Designing an antibody Fv against Entamoeba histolytica histidine triad nucleotide-binding protein

The target is the histidine triad nucleotide-binding protein of Entamoeba histolytica: MADSCIFCKIAQKQIPSTIVYEDDEIFAFKDINPIAPIHILVIPKQHIASLNEITEENEAFIGKVLYKVSLIGKKECPEGYRVVNNIGEDAGQTVKHIHFHILGGKKLAWDKL

The starting Fv, with its heavy chain (HC) and light chain (LC) each numbered sequentially, is: VH: QVQLVQSGAEVKKPGASVKVSCKAFGYTLTDYTIHWVRQAPGQGLEWVGWIRPSLGVTNYAQKFQGRVTMTRDTSISTAYMELSRLRSDDTAVYYCARNEDEIGIAAIWGQGTMVTVSS VL: DIQMTQSPSSVSASVGDRVTIACRASESIGGFLNWYQQRPGKAPQLLIYAAKLLQSGVPSRFSGSGSGTDFTLTINSLQPEDFATYYCQQNKNGPWTFGGGTKLEIK

Modelled complex:
Amino acid sequence: MADSCIFCKIAQKQIPSTIVYEDDEIFAFKDINPIAPIHILVIPKQHIASLNEITEENEAFIGKVLYKVSLIGKKECPEGYRVVNNIGEDAGQTVKHIHFHILGGKKLAWDKL
Amino acid sequence: QVQLVQSGAEVKKPGASVKVSCKAFGYTLTDYTIHWVRQAPGQGLEWVGWIRPSLGVTNYAQKFQGRVTMTRDTSISTAYMELSRLRSDDTAVYYCARNEDEIGIAAIWGQGTMVTVSS
Amino acid sequence: DIQMTQSPSSVSASVGDRVTIACRASESIGGFLNWYQQRPGKAPQLLIYAAKLLQSGVPSRFSGSGSGTDFTLTINSLQPEDFATYYCQQNKNGPWTFGGGTKLEIK
């Protein structure tokens, strides 16, 4: 499963990306077709398919990931940003690896969800 | 099976507009970016732009800025490219292609639409 | 825009030959390089992405290499179905840009 995951390959640098931030636990990179002036994807390096896979055993880890999302968002988008996580087909999730979108660099319309 | 099916060939006079359609089958149109690429007879490939159908966000090559409009109708799973103020050097096959994953690769292509601009 | 230069523009080869096609970017694109095959009258087909990864269903006689500005596509043991035009393409920056193409003809 992880060997076929595109985001695992990106985090392992087998597939190129424009890196925004990286540490032992998370990898953040620019979306290649941005929908806003700032469009960053933040992923855990650990392969977790979606938020539906989170249990009591790893809930603290997701908290760490979201904290890193906030640090990146504040640095990249001081005027404000939107965080989006899509789960499942109806939400448009096409890659089964948790990823948080950071969108900013412009006024974001609330009615465009 | 996933496929993109484009509208049929068009013959236009200089100054007119053309609107090419690209209907998506086997997947949800709003999940993936659609690129438009053209190829003049005997020539190479030229990127026209992309649309993210979910929000209708577009990005056009500078050469086409002001002459191209990309839209979609999600109710019929169809993306469109309209090119205005046509001239003879717009004669080309126009392809739509689906962006695979967030890494920006185009593995699924429509069959192409020949647009001929002649007086 | 990032300019992509392919060489040669055409090549004649025989079945069984090893063919190498070069692609150069006007600035570093890291590994953001894709290769397409286009048979006459058909849409382009993705062969290689990320400079060196084979698309699903592509025969192992195709390989890609390179990083930065200089890239190659190699076809080992050329087959009759490989006579086509080949394009490199960068996807590091929008707009996408393609090389001018290399037409591979049977000798």
């Amino acid at each position: 499963m992880a060997d076929s995951c595109i985001f695992c390959k990106i985090a392992q640098k087998q597939i190129p990306s424009t890196i925004v931030y990286e540490d032992d636990e998370i990898f953040a990179f620019k979306d290649i077709n941005p929908i806003a002036p700032i469009h960053i994807l933040v992923i855990p390096k650990q392969h977790i398919a979606s938020l539906n896979e989170i249990t009591e055993e790893n809930e603290a880890f997701i908290g760490k990931v979201l904290y890193k999302v906030s640090l990146i968002g504040k640095k990249e988008c001081p005027e404000g940003y939107r965080v989006v996580n899509n789960i499942g087909e109806d939400a448009g999730q096409t890659v089964k690896h948790i990823h948080f979108h950071i969108l900013g660099g412009k006024k974001l319309a609330w009615d465009k969800l | 099976q996933v496929q993109l099916v484009q509208s049929g060939a068009e013959v236009k006079k200089p100054g007119a507009s053309v609107k090419v359609s690209c209907k998506a089958f086997g997947y949800t149109l709003t999940d993936y970016t659609i690129h438009w690429v053209r190829q003049a007879p005997g020539q190479g490939l030229e990127w026209v732009g992309w649309i993210r159908p979910s929000l209708g966000v577009t990005n056009y090559a500078q050469k086409f800025q002001g002459r191209v409009t990309m839209t979609r109708d999600t109710s019929i799973s169809t993306a469109y490219m309209e090119l205005s103020r046509l001239r003879s050097d717009d004669t080309a096959v126009y392809y739509c292609a689906r962006n695979e994953d967030e890494i920006g690769i185009a593995a699924i292509w429509g069959q192409g639409t020949m647009v001929t601009v002649s007086s | 825009d990032i300019q992509m230069t392919q060489s040669p523009s055409s090549v004649s080869a025989s079945v069984g030959d090893r063919v190498t096609i070069a692609c150069r970017a006007s600035e570093s694109i890291g590994g953001f390089l894709n290769w397409y095959q286009q048979r006459p009258g058909k849409a382009p087909q993705l062969l290689i992405y990320a400079a060196k990864l084979l698309q699903s269903g592509v025969p192992s006689r195709f390989s890609g290499s390179g990083s930065g500005t200089d890239f190659t596509l190699t076809i080992n043991s050329l087959q009759p179905e490989d006579f086509a035009t080949y394009y490199c393409q960068q996807n590091k920056n929008g707009p996408w840009t393609f090389g001018g193409g290399t037409k591979l003809e049977i000798k």

All structures and outcomes here are computed predictions, and none has been tested in the laboratory.

What happens when HC arginine 52 changes to leucine and LC phenylalanine 32 to valine? Predicted binding is far weaker, and the starting design remains the baseline. HC Arg52 forms a salt bridge with target Asp31 and a hydrogen bond to the backbone of target Asn33, while LC Phe32 rests against target Pro16, Ser17 and Ile32. Leucine can make neither polar contact and valine covers less surface, but the mutant cannot be placed reliably on the target, so the cause is uncertain.

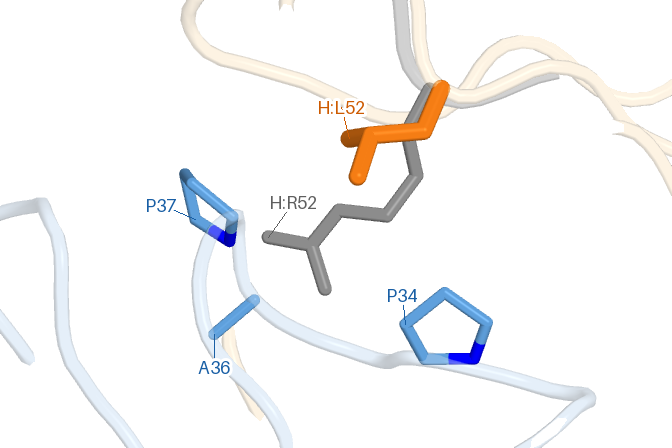
HC arginine 52 (gray, overlaid on the new pose) to leucine (orange), with target Pro34, Ala36 and Pro37 in blue. Here and below, any dashes link polar atoms that lie close in one sampled model; the description keeps to bonds found in a majority of the models.

How does a mutant with HC leucine 29 to phenylalanine and HC threonine 33 to proline fare? It ranks better and becomes the baseline. HC Thr33 only grazes target Asn33, whereas the proline ring sits against it. Neither residue at HC position 29 makes lasting contact, and HC Ile103 loses touch with target Ile10. Proline may help through packing or by stiffening the loop, though an indirect effect of phenylalanine is also possible.

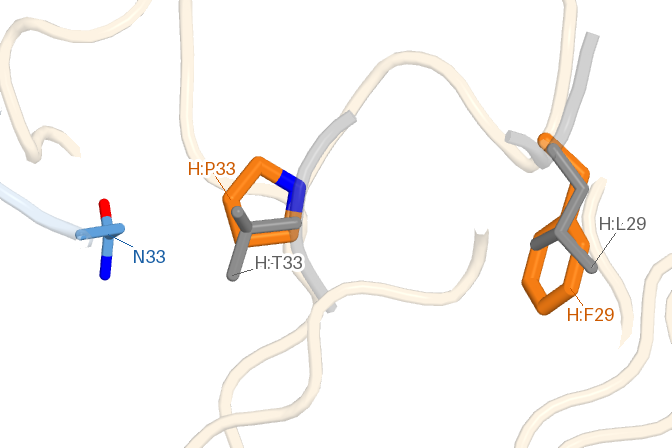
HC threonine 33 to proline and HC leucine 29 to phenylalanine, with target Asn33.

What does HC isoleucine 103 to phenylalanine do? It is predicted to weaken binding greatly and is dropped. HC Ile103 lies against target Ile6 and Ile15, a natural match of aliphatic side chains. The larger, rigid ring may not fit there, although the mutant's modelled position is too uncertain to show this.

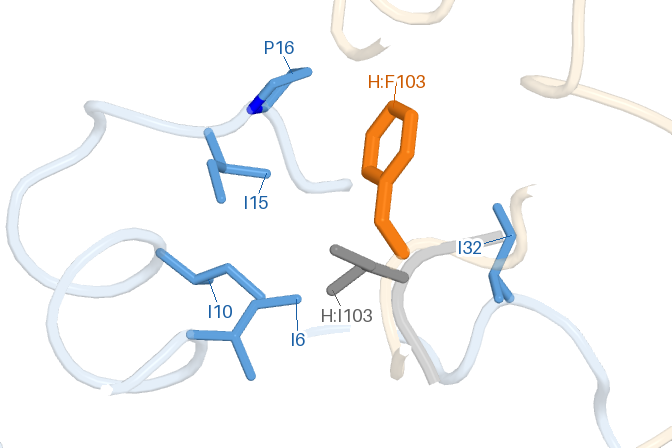
HC isoleucine 103 to phenylalanine, with target Ile6, Ile10 and Ile15.

What follows from changing HC aspartate 31 to asparagine? Predicted affinity is higher, and the substitution is kept. Aspartate touches target Thr94. Asparagine keeps that contact, reaches target Gly92 and hydrogen bonds to the backbone of target Glu89, while HC Thr28 gains a hydrogen bond and packing with the same glutamate. A neutral amide probably suits this spot because it can donate a hydrogen bond and brings no negative charge toward the target's acid.

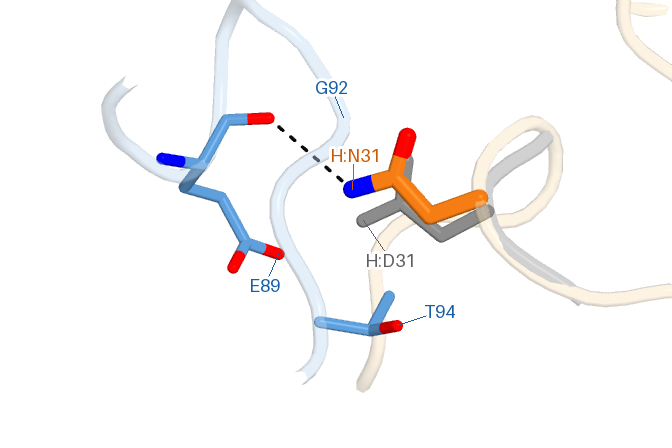
HC aspartate 31 to asparagine, with target Glu89, Gly92 and Thr94.

How does HC histidine 35 to tyrosine compare? It ranks about the same, so histidine stays. Tyrosine turns a marginal contact with target Asn33 into a hydrogen bond. HC Glu102 also meets target Val95 and LC Trp96 meets target Ile32, but HC Thr28 loses its packing against target Glu89. An added hydrogen bond need not bring a net gain, perhaps because both partners must give up bonds to water.

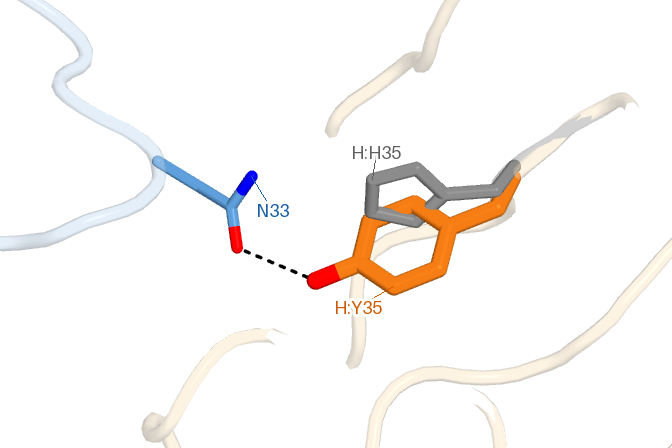
HC histidine 35 to tyrosine, with target Asn33.

What is the effect of HC tryptophan 50 to threonine? The mutant comes out behind in the prediction and is set aside. The broad indole covers target Asn33 and Pro34, whereas threonine hardly reaches Asn33. That target residue also loses its packing with HC Pro33 and its hydrogen bond with HC Asn99. New contacts elsewhere do not compensate, which suggests that tryptophan helps seat this whole target loop.

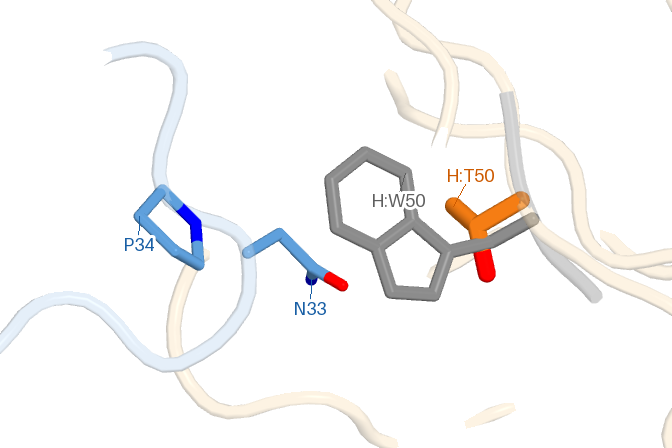
HC tryptophan 50 to threonine, with target Asn33 and Pro34.

What if HC asparagine 99 changes to glutamine and LC asparagine 91 to tyrosine? Predicted binding is stronger, and both substitutions enter the baseline. Glutamine preserves the hydrogen bond to target Asn33 with a longer reach. LC Tyr91 leans on target Ile32, which asparagine only brushes, and LC Trp96 joins it, while HC Arg52 leaves target Ile35. Better hydrogen bond geometry or more nonpolar cover could be responsible, and this pair cannot separate the two.

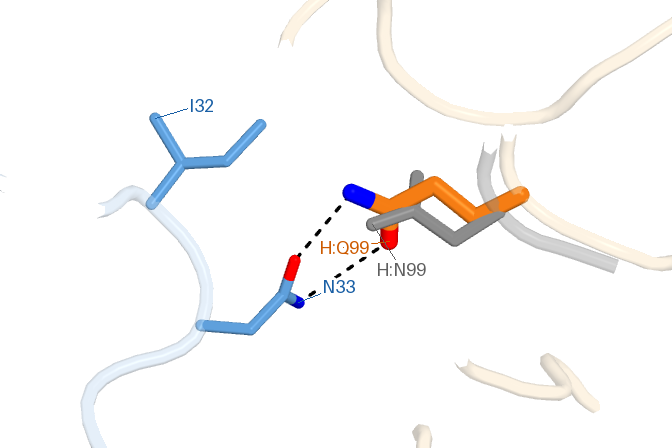
HC asparagine 99 to glutamine, with target Ile32 and Asn33.

Where do HC asparagine 31 to leucine and LC phenylalanine 32 to isoleucine leave the design? It ranks worse, and neither is kept. HC Leu31 lies against target Glu89, Gly92 and Thr94 but cannot supply asparagine's hydrogen bond to the Glu89 backbone. LC Ile32 still meets target Pro16 and Ser17, though without a flat ring. Either loss could account for the result.

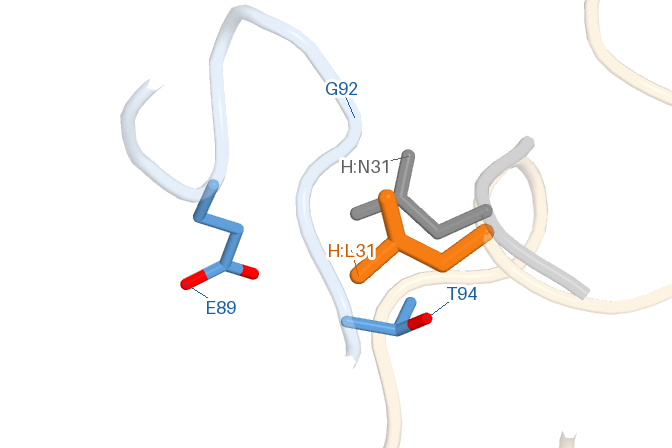
HC asparagine 31 to leucine, with target Glu89, Gly92 and Thr94.

What comes of pairing HC arginine 52 to tyrosine with HC aspartate 101 to glutamate? Predicted affinity is essentially unchanged, and the baseline stands. Tyrosine stays against target Asn33 but gives up the hydrogen bond to its backbone and the salt bridge with target Asp31. HC Glu101 settles against target Ile6 and Val95, which aspartate scarcely reaches, and HC Glu102 picks up target Ile32. A gain at one position may be masking a loss at the other.

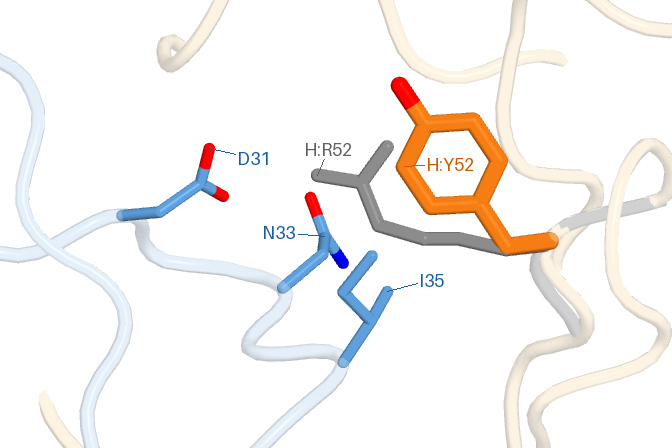
HC arginine 52 to tyrosine, with target Asp31, Asn33 and Ile35.

How does the design respond to HC asparagine 31 to tyrosine with HC tryptophan 50 to asparagine? It falls far behind in the prediction, so both are discarded. HC Tyr31 keeps the old contacts and adds a hydrogen bond to the backbone of target Gly92, but HC Asn50 loses tryptophan's hold on target Asn33. Also gone are the HC Arg52 salt bridge, the HC Gln99 hydrogen bond and the contact of HC Val57 with target Ile35. Given the earlier threonine mutant, losing the indole is the likelier cause.

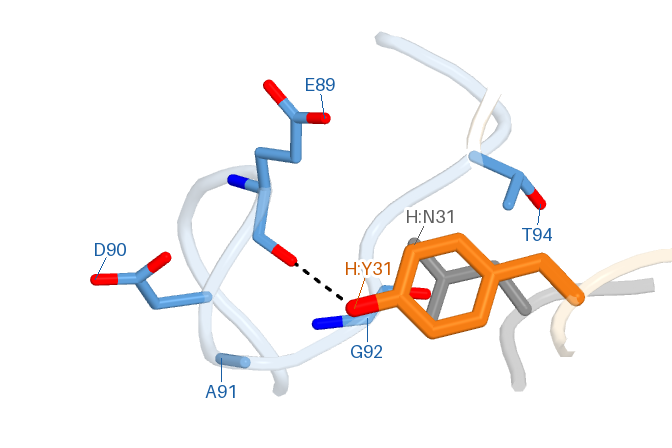
HC asparagine 31 to tyrosine, with target Glu89, Gly92 and Thr94.

What does HC glutamate 100 to isoleucine bring? The mutant is about level in the prediction and is not adopted. Glutamate has no consistent partner on the target, and isoleucine only skims target Ile6, while LC Trp96 loses target Ile32. The new hydrophobic side chain probably buries too little surface to matter.

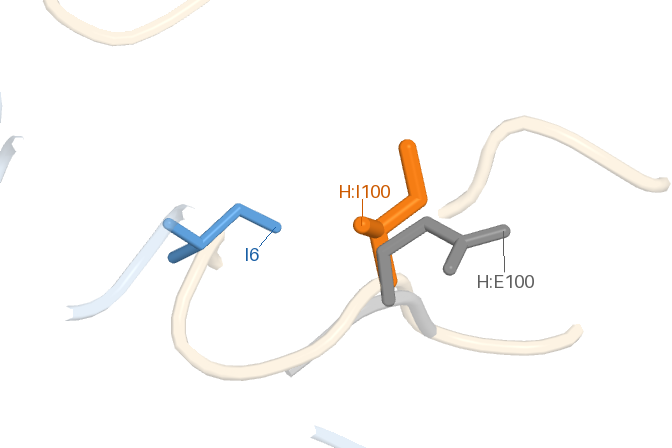
HC glutamate 100 to isoleucine, with target Ile6.

What happens with HC arginine 52 to lysine and HC glutamate 102 to glycine? Predicted affinity is lower, and the baseline holds. Lysine retains the salt bridge and backbone hydrogen bond and adds contact with target Ile35. Glycine removes a negative charge near target Asp31, but also glutamate's packing against target Phe7, and LC Tyr91 parts from target Ile32. Lost packing or a looser loop may outweigh the relief of repulsion, although lysine could share the cost.

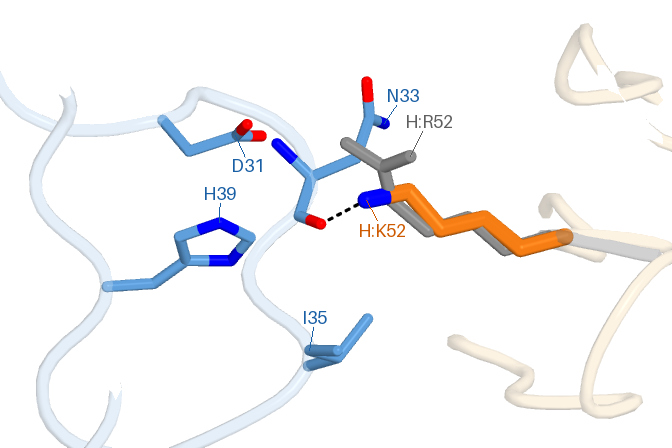
HC arginine 52 to lysine, with target Asp31, Asn33, Ile35 and His39.

How does HC aspartate 101 to glutamate fare alone? It is predicted to strengthen binding slightly and is carried forward. Aspartate makes only glancing contact with target Ile6, Thr94 and Val95, whereas glutamate rests against the latter two. With the charge unchanged, the small gain plausibly comes from the reach of an extra methylene group.

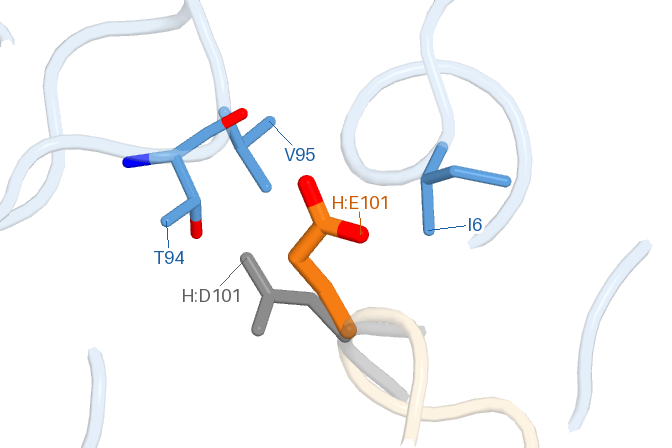
HC aspartate 101 to glutamate, with target Ile6, Thr94 and Val95.

What is the result of HC glutamine 99 to threonine? Predicted binding is weaker, so glutamine stays. The hydrogen bond to target Asn33 gives way to a faint contact, presumably because threonine is too short to do what both amides do here. Among other shifts, HC Glu101 comes near the like-charged target Asp31 and HC Thr28 loses packing with target Glu89.

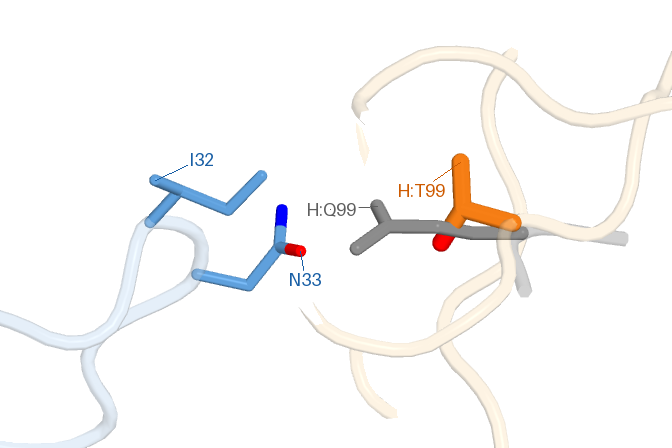
HC glutamine 99 to threonine, with target Ile32 and Asn33.

What if HC arginine 52 to tyrosine comes with LC glycine 30 to aspartate? This mutant ranks worse and is dropped. Tyrosine loses arginine's bonds to target Asp31 and Asn33 and merely brushes target Ile35. HC Pro33 and Trp50 also slip off target Asn33 and Pro34, respectively. LC position 30 has no stable contact either way, so the arginine loss looks more important, this time with no new glutamate at HC position 101 to offset it.

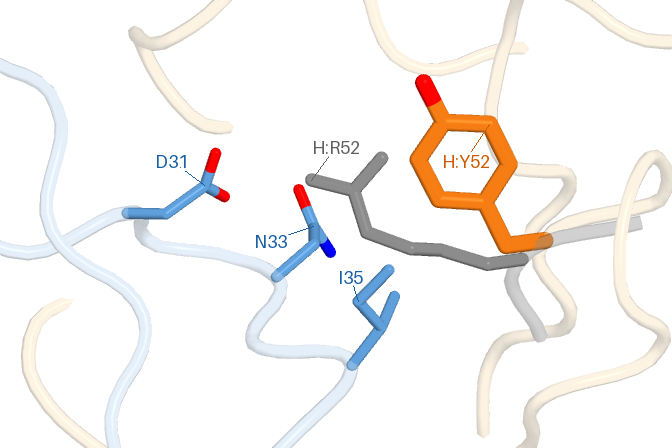
HC arginine 52 to tyrosine, with target Asp31, Asn33 and Ile35.

How does HC glutamate 100 to isoleucine compare now that its neighbour is HC Glu101? Predicted binding again hardly moves, and glutamate is retained. Neither side chain engages the target consistently, and LC Trp96 once more loses target Ile32. This position seems to contribute little to the interface in either setting.

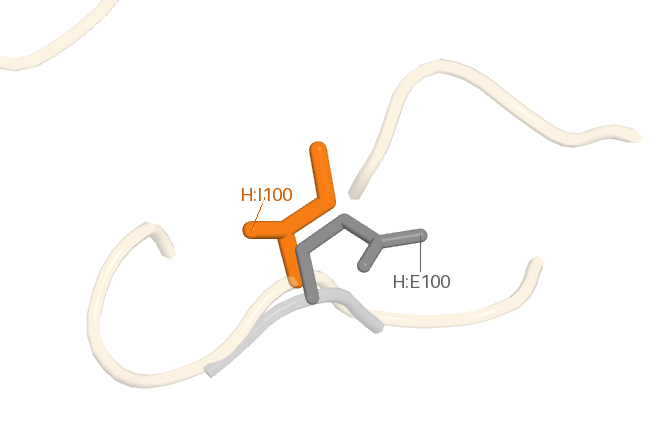
HC glutamate 100 to isoleucine, with no target residue near enough to draw.

What does LC tyrosine 91 to leucine do? The mutant ranks about the same, and the baseline keeps tyrosine. Leucine gives up the contact with target Ile32, and packing against target Glu89 and Ile10 is lost elsewhere. Meanwhile HC Ile103 gains target Ile6 and Ile15, and HC Leu55 gains target Leu113. These shifts may cancel, and the tyrosine ring appears dispensable.

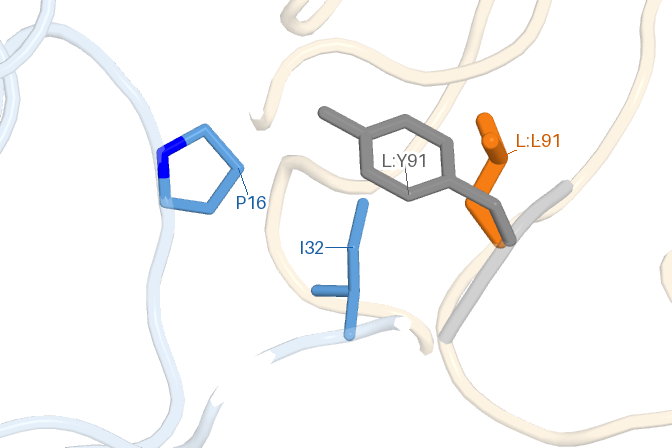
LC tyrosine 91 to leucine, with target Pro16 and Ile32.

What follows from LC phenylalanine 32 to serine? Predicted affinity is much lower, and the substitution is rejected. The ring lies across target Pro16 and Ser17, whereas serine only just reaches Pro16. Although some contacts form elsewhere, HC Trp50 loses target Pro34, HC Glu102 loses target Ile10 and LC Tyr91 loses target Ile32. Aromatic rings stack well against proline, and this pairing may steady the wider interface.

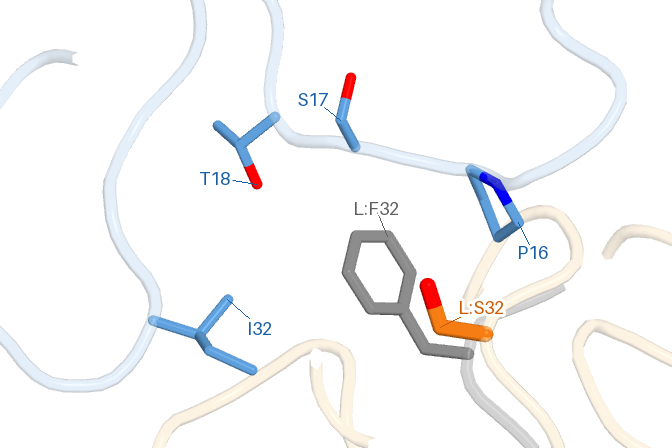
LC phenylalanine 32 to serine, with target Pro16, Ser17, Thr18 and Ile32.

The best design overall carries HC leucine 29 to phenylalanine, aspartate 31 to asparagine, threonine 33 to proline, asparagine 99 to glutamine and aspartate 101 to glutamate, together with LC asparagine 91 to tyrosine. It ranks far better than the start, and its interface is predicted with confidence.

Its sequence is: VH: QVQLVQSGAEVKKPGASVKVSCKAFGYTFTNYPIHWVRQAPGQGLEWVGWIRPSLGVTNYAQKFQGRVTMTRDTSISTAYMELSRLRSDDTAVYYCARQEEEIGIAAIWGQGTMVTVSS VL: DIQMTQSPSSVSASVGDRVTIACRASESIGGFLNWYQQRPGKAPQLLIYAAKLLQSGVPSRFSGSGSGTDFTLTINSLQPEDFATYYCQQYKNGPWTFGGGTKLEIK

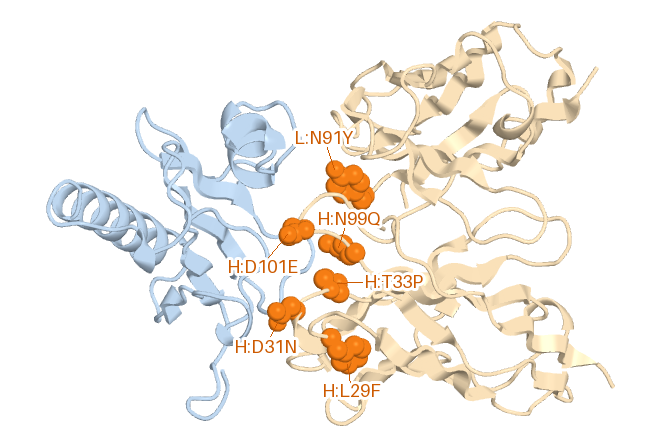
The final complex, with the target pale blue, the binder pale orange and the side chains that differ from the start as orange spheres.

The predictions favor a binder that surrounds target Asn33, with a broad aromatic at HC position 50, a hydrogen-bonding amide at HC position 99 and possibly proline at HC position 33. Arginine at HC position 52 bonds to that same loop and pairs with target Asp31. On the flanks, they favor an aromatic ring at LC position 32 against target Pro16, a neutral hydrogen bond donor at HC position 31 near target Glu89 and, slightly, glutamate's longer reach at HC position 101 toward target Thr94 and Val95.

The substitutions tried at HC positions 35 and 100, and leucine at LC position 91, make little predicted difference. The changes to avoid are shrinking HC Trp50 or LC Phe32, putting threonine at HC position 99 and enlarging HC Ile103 to phenylalanine. Removing the positive charge at HC position 52 or the side chain at HC position 102 also looks unfavorable, though that evidence comes only from paired substitutions.